The target was a four-helix bundle protein from a Flavobacteriales bacterium.

Target sequence: MELVRLIYIFASELPSDEKFNVISQLKRASVSIPLNIAEGVGRNTDKEFRHFLHIARGSLSEVNTILDLCVLLKFCKDNRIEILNGQEQKCAALINGLIKSIDRKHPS

Starting binder sequence: NDDDDEDDKEDDKLVIAILSNLLLAIMLLKIALQIIFPDDDDDELIKEFDKEIDELSKELSKTIEEASQ

Computed backbone of the complex, before any changes:
């Protein structure tokens, strides 16, 4: 049985506080992206910075998952989510590009 | 219909918050790139950062304007 399908079955009668809880998690995950990058910038080595870039990428993946959940549960309008998904993917590509550049500088 | 108006207002606030955090993240990444590679190393990557900063800034401004209407 798909966990996503079970969530969908209950979503039509969920109280408004569950929507608020999901949106609160989305906001927390989104703020974690710049916070982890800022933490990495404050470090003195490229390897420590790369570590925080990986953490920020994890938060970005969390945002993407929660956005998909919001669409499934009808908490947000689809046109709003399309805008966010596009920009999230572009941010992920830029993080990956910077990690790749750091890896070229330090190939092992 | 009243619920629709309130949901649109909350959706706008959410989009603004997420776009703002993505914009800040990309600006911090560009700063980090310039610290790590001070000698002109990845001009194409820098151009991509500038392109995405411009696109995000436009989308954020558009969303803020729509939310105030």
């Amino acid at each position: 049985m798909e966990l996503v399908r079970l969530i969908y079955i209950f979503a039509s009668e969920l109280p408004s506080d569950e929507k608020f809880n999901v949106i609160s998690q989305l906001k927390r995950a989104s703020v974690s992206i710049p916070l982890n990058i800022a933490e990495g910038v404050g470090r003195n080595t490229d390897k420590e910075f790369r570590h925080f870039l990986h953490i920020a990428r994890g938060s970005l993946s969390e945002v993407n998952t929660i956005l998909d959940l919001c669409v499934l549960l009808k908490f947000c309008k689809d046109n709003r989510i399309e805008i966010l998904n596009g920009q999230e993917q572009k941010c992920a590509a830029l993080i990956n590009g910077l990690i790749k550049s750091i890896d070229r500088k330090h190939p092992s | 219909n009243d619920d629709d108006d309130e949901d649109d207002k909350e959706d706008d606030k959410l989009v603004i918050a997420i776009l703002s955090n993505l914009l800040l993240a990309i600006m911090l990444l560009k700063i980090a790139l310039q610290i790590i590679f001070p000698d002109d190393d990845d001009d194409e990557l820098i151009k991509e950062f500038d392109k995405e900063i411009d696109e995000l800034s436009k989308e954020l401004s558009k969303t803020i304007e729509e939310a105030s209407q």

All structures and changes in binding described here were predicted by computation, and none was confirmed by measurement.

Within the binder, the I18V replacement was predicted to leave affinity for the target about the same. I18, on the binder's first helix, lay against target L26, S30 and L84, and valine reached the same residues despite being one carbon smaller. That carbon seemed dispensable, and the starting sequence remained the working design.

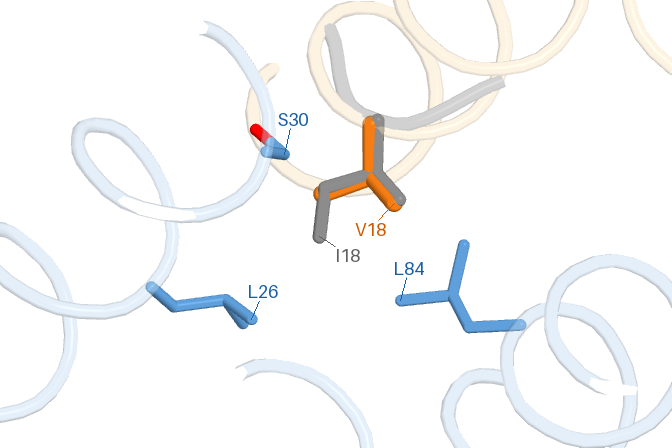
Binder I18V beside target L26, S30 and L84, with the old side chain gray, the new one orange and target residues blue. These views use one predicted model apiece and draw its polar contacts as dashes; only those that persist from model to model count as bonds in the text.

V15A with I36V gave what was likely, by prediction, a poorer binder than the working design. Both shortened hydrophobic side chains on the first helix. V15 had rested against target R80 and L84, whereas alanine only grazed L84. V36 kept target F49 and a backbone hydrogen bond to target K105 but no longer reached I102. Thinner packing at either site could explain the decline, and the pair was dropped.

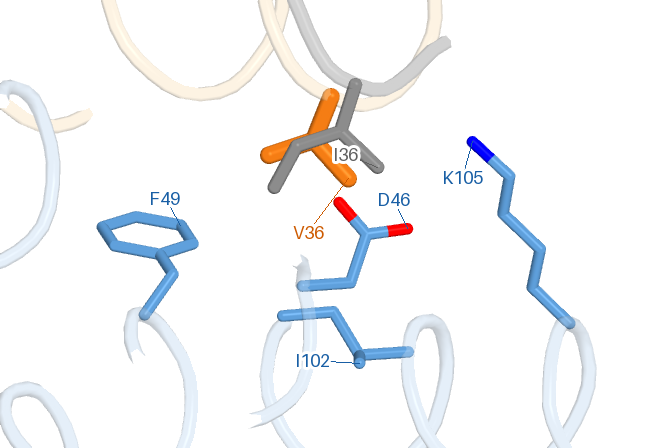
Binder I36V with target D46, F49, I102 and K105.

With I18F and A32V installed, the binder was expected to be far inferior. I18 had fitted among target L26, S30 and L84, and A32, further along the same helix, had met target F49. The candidate could not be placed reliably on the target, so its new contacts were unknown. Both replacements added bulk, which suggested crowding at one site or both. Neither was kept.

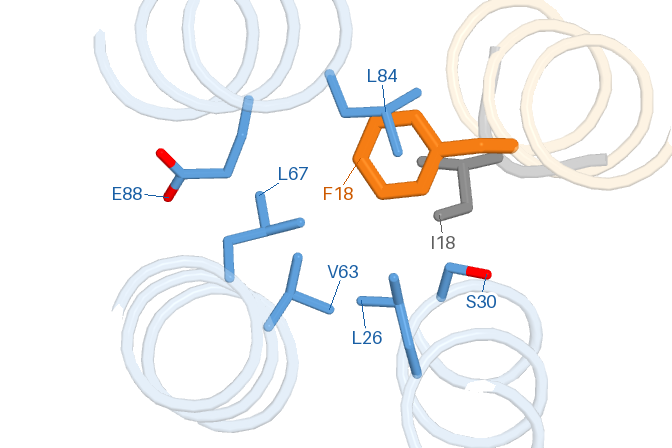
Binder I18F with target L26, S30, V63, L67, L84 and E88.

The I35K variant probably bound the target better, according to the prediction. Near the end of the first helix, I35 had only brushed target V41. Lysine formed hydrogen bonds to the backbone of target V41 and R43, where a target helix gives way to a loop. Helix ends expose carbonyl oxygens, which plausibly suited a long side chain with a positively charged tip. This candidate became the working design.

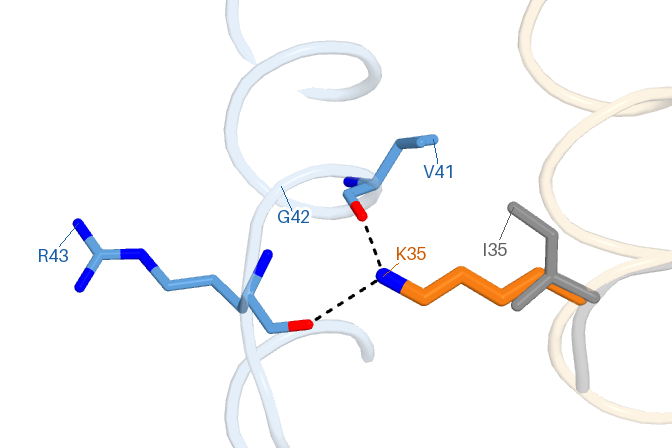
Binder I35K with target V41, G42 and R43.

Together, I26V and K35I were predicted not to alter affinity appreciably. In the middle of the first helix, valine weakened the contact I26 had made with target C91, while restoring I35 removed the hydrogen bonds to the target backbone. A new hydrogen bond from binder T63 to target Q87 may have compensated, but the lysine was evidently not essential in every setting. The working design kept I26 and K35.

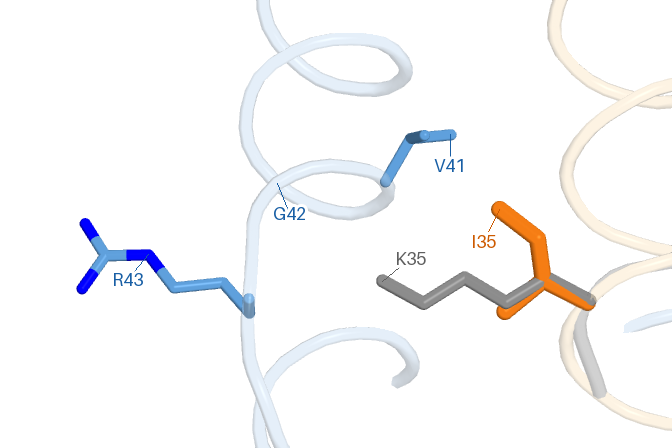
Binder K35I with target V41, G42 and R43.

I46E in the binder was modelled as likely on par with the working design. I46, on the second helix, had only skimmed target S101 and R104, and glutamate made no lasting contact with the target. Placing an acid near that arginine produced no salt bridge, and this peripheral position seemed to contribute little either way. The replacement was not adopted.

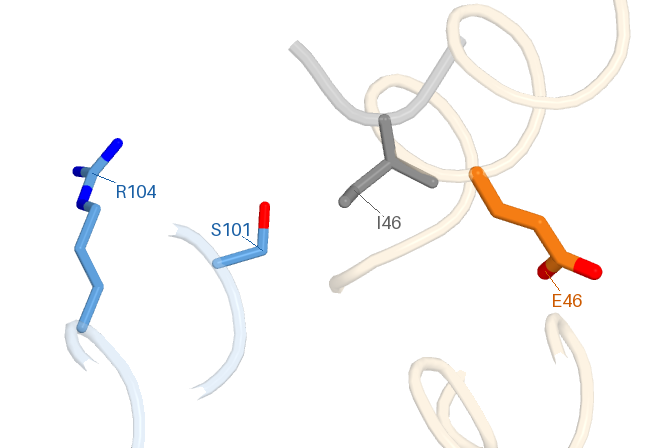
Binder I46E with target S101 and R104.

Carrying I36Q and F49L, the binder was expected to prove inferior. I36 had contacted target D46, F49 and I102 and made a backbone hydrogen bond to K105; glutamine retained only target F49. The binder's own F49, on the second helix, had covered target L94, G97 and L98, but leucine reached only L94. Both replacements gave up nonpolar contact, a plausible cost that could not be divided between them. The pair was discarded.

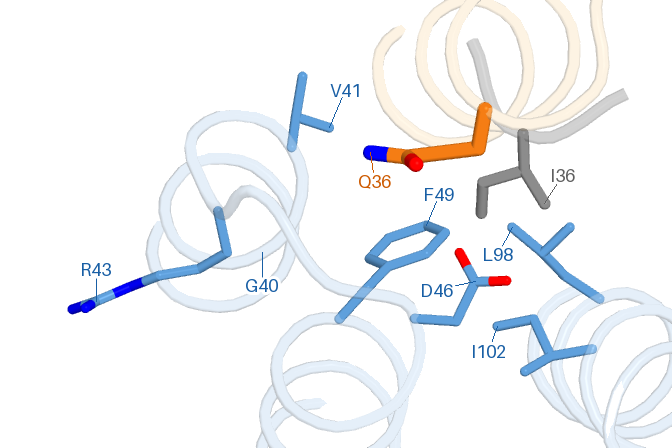
Binder I36Q with target V41, D46, F49, L98 and I102 among the residues drawn.

The variant with D12N and K35I probably bound far worse, as modelled. D12, early in the first helix, had formed a salt bridge with target R80, which neutral asparagine hardly touched. I35 again lacked the lysine's hydrogen bonds to target V41 and R43. Since K35I had been tolerated alongside I26V, suspicion fell on the lost salt bridge or on the combined loss, although D12N was not tested alone. The working design stood.

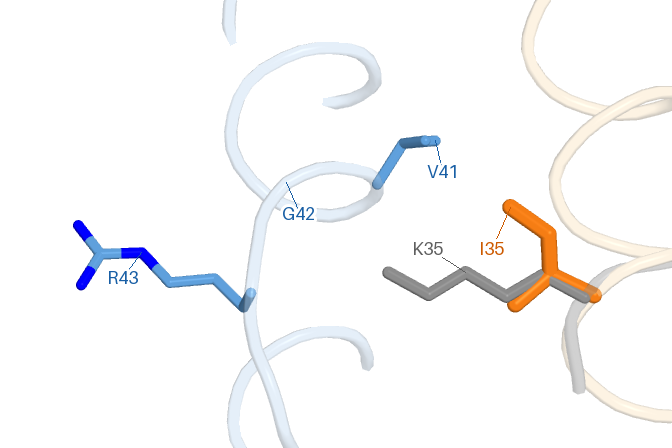
Binder K35I beside target V41, G42 and R43.

The L14F and N21P replacements, both in the first helix, were predicted to decrease affinity. F14 kept target I23 and L26, lost K27, and reached C76, I81 and L84. P21 stayed against target S30, V31 and P34 but lost the asparagine's hydrogen bond to S30. Proline also lacks the backbone NH that a helix needs, so strain may have outweighed any benefit from the ring's wider reach. Neither was carried forward.

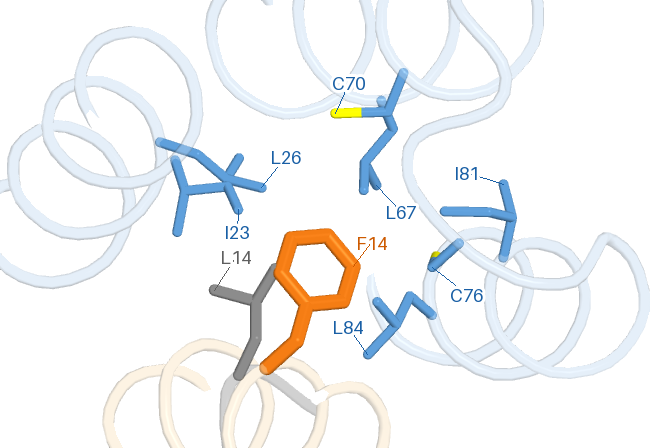
Binder L14F with target I23, L26, L67, C70, C76, I81 and L84.

D7K with A17L yielded a binder computed to be roughly level with the working design. On the first helix, D7 had no persistent target partner in that design, and A17 only grazed target S30. K7 now lay against target K77, and L17 against target K27. Contacts with flexible surface lysines, one of them between like charges, probably offered little, and the candidate was set aside.

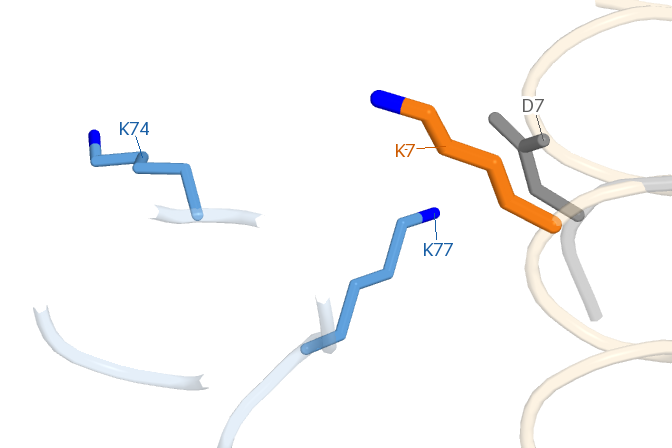
Binder D7K with target K74 and K77.

With K35M and F37L in place, the binder was expected to be much weaker. Methionine has a reach similar to lysine's but no amino group, and it traded the hydrogen bonds to target V41 and R43 for a faint touch on V41. In the loop between the binder's helices, L37 met target S101 and K105 just as F37 had. The lost bonds, and a lost salt bridge from binder D43 to target R104, may have contributed, but the contacts did not fully explain so large a fall. The pair was rejected.

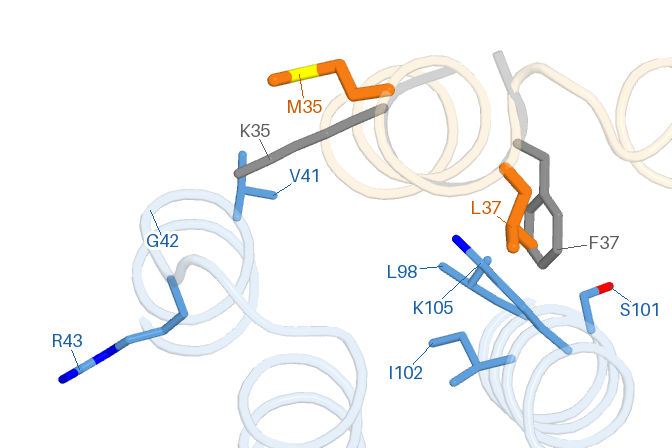
Binder F37L and K35M with target V41, G42, R43, L98, S101, I102 and K105.

The E59D variant was predicted to bind about equally well. E59, on the second helix, had a hydrogen bond to target Q87 and a salt bridge with target K90. The shorter aspartate lost Q87 but held the salt bridge, suggesting that the contact with Q87 was expendable. The working design retained E59.

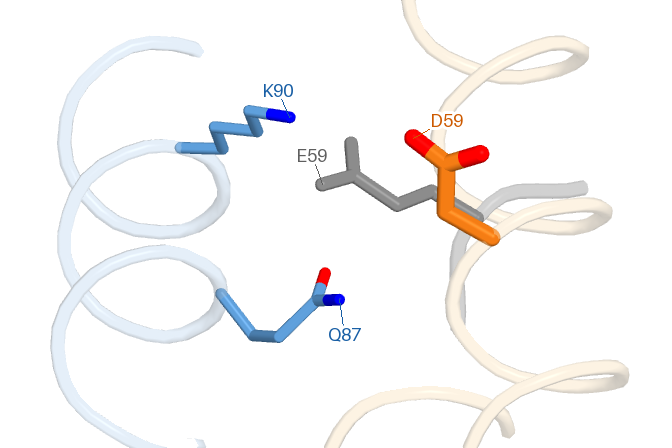
Binder E59D with target Q87 and K90.

Combining I18E with E59Q lowered the binder's predicted affinity. I18 had nestled against target L26 and L84. Glutamate kept L84 and gained a hydrogen bond to target S30, but brought its charge close to target E88. Q59 gave up target Q87 and the K90 salt bridge, touching I83 instead. Repulsion at a largely nonpolar site and the lost charge pair were both plausible causes, and neither replacement was kept.

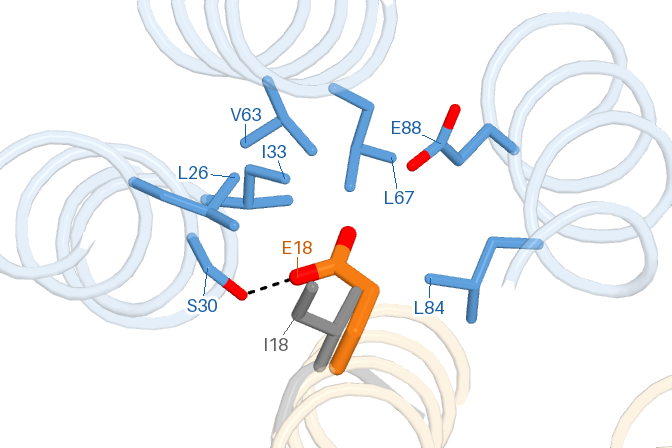
Binder I18E with target L26, S30, I33, V63, L67, L84 and E88.

L28E with L29R made for what was likely a far poorer binder in the model. These first-helix leucines had covered a hydrophobic stretch of the target, L28 against P34, I37 and A38, and L29 against I37, L94 and I95. No dependable bound arrangement emerged for the candidate. Burying charges there would strip them of water without obvious partners in return, which may explain the result. Both leucines stayed.

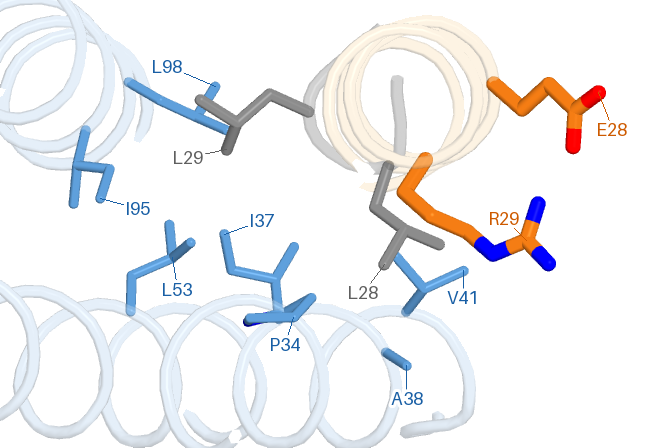
Binder L29R and L28E, laid onto the earlier design's pose, with target P34, I37, A38, V41, L53, I95 and L98.

With A32G and L56E installed, the binder was expected to prove superior. A32 had rested against target F49, while glycine only skimmed target V41 and F49. On the second helix, L56 had touched target K90, C91 and L94; glutamate kept K90 and L94. An acid might suit the neighboring lysine, though no salt bridge between them was seen, and glycine might have let the helix settle differently. The contacts did not clearly explain the gain, and neither replacement could be credited alone. Both joined K35 in the new working design.

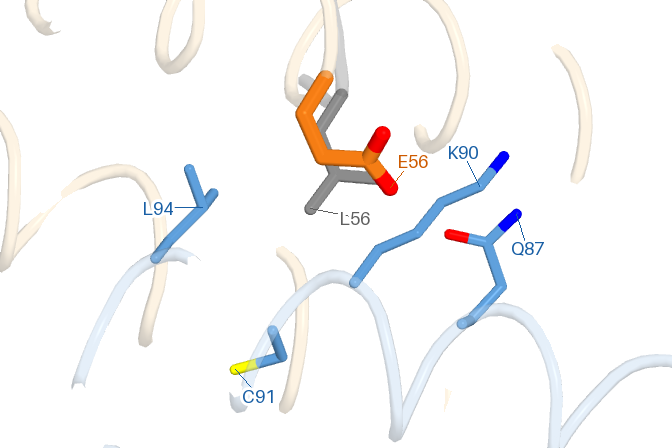
Binder L56E with target Q87, K90, C91 and L94.

The variant with V15W and L29F probably bound far worse, by prediction. V15 had sat against target R80 and L84, and L29 among target I37, L94, I95 and L98. The modelled placement of this candidate was too uncertain to reveal new contacts. Both replacements were hydrophobic but larger, so one or both rings may have outgrown the available space. The working design was unchanged.

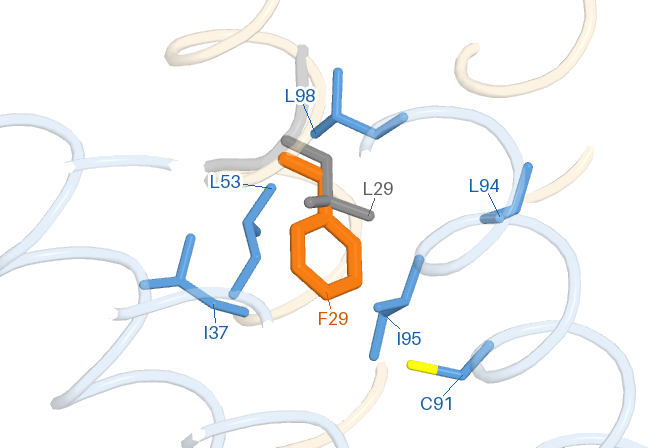
Binder L29F with target I37, L53, C91, L94, I95 and L98.

Within the binder, D11E made no real difference to computed affinity. D11, early in the first helix, had lain against target R80, and the longer glutamate kept that contact while also reaching target C76. With the charge preserved, the extra reach apparently added little, and D11 was retained.

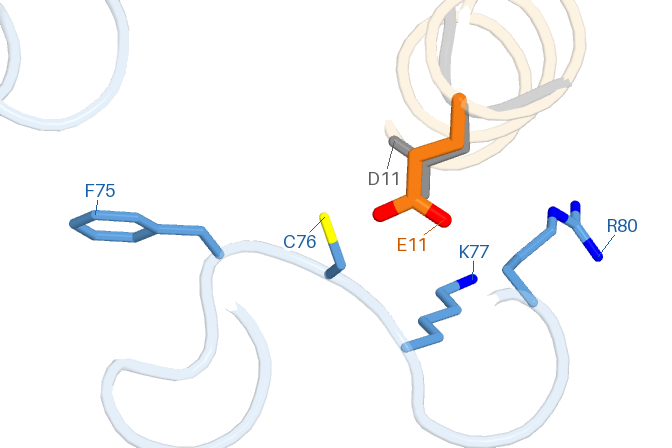
Binder D11E with target F75, C76, K77 and R80.

L22F with A67F was modelled as likely on par with the working design. On the first helix, F22 kept the leucine's contacts with target Q87 and E88 but exchanged C91 for I33. Near the end of the second helix, A67 had no regular target contact, whereas F67 met target I83. The rings seemed to be accommodated without net benefit, and the pair was not adopted.

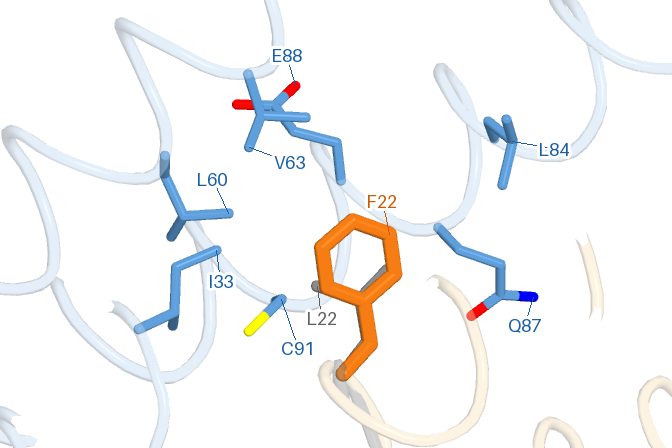
Binder L22F with target I33, L60, V63, L84, Q87, E88 and C91.

The best design overall therefore carried A32G, I35K and L56E. It was predicted to bind far better than the starting design, with a confidently modelled interface.

Final binder sequence: NDDDDEDDKEDDKLVIAILSNLLLAIMLLKIGLQKIFPDDDDDELIKEFDKEIDEESKELSKTIEEASQ

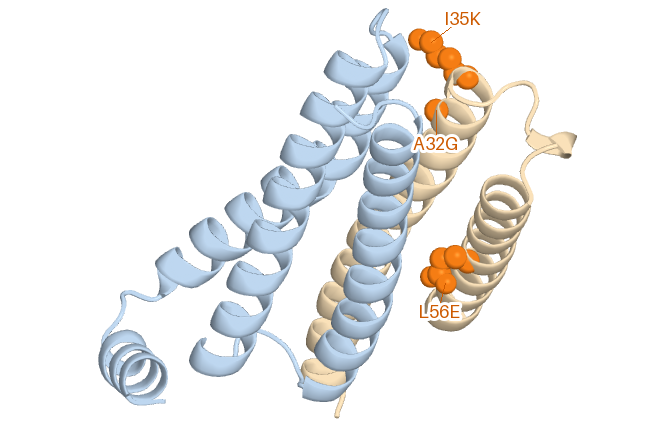
The final complex, with the target pale blue, the binder pale orange and side chains that differ from the start shown as orange spheres.

For this target, the predictions favored a first helix lined with medium-sized aliphatic side chains. Binder L14, V15 and I18 covered the area around target L26 and L84, while L28 and L29 covered P34, I37 and the patch from L94 to L98. Binder I36 and F49 extended that nonpolar cover to target I102 and G97, respectively. Valine sufficed at binder position 18, and phenylalanine was tolerated at 22 in the one pairing tried.

Around this core, the predictions favored polar groups with nearby partners: binder N21 at target S30, D12 at target R80, an acid at 59 facing target K90, and K35 at the backbone of target V41 and R43. Binder G32 and E56 were favored as a pair, while changes at 7, 11, 17, 46 and 67 made little apparent difference.

The predictions argued against charges at binder positions 18, 28 and 29, aromatic rings at 15, 18 and 29, proline at 21, neutralizing the acids at 12 and 59, and trimming the nonpolar side chains at 15, 36 and 49. Each of these warnings came from paired replacements, so the part played by any single position remained an inference.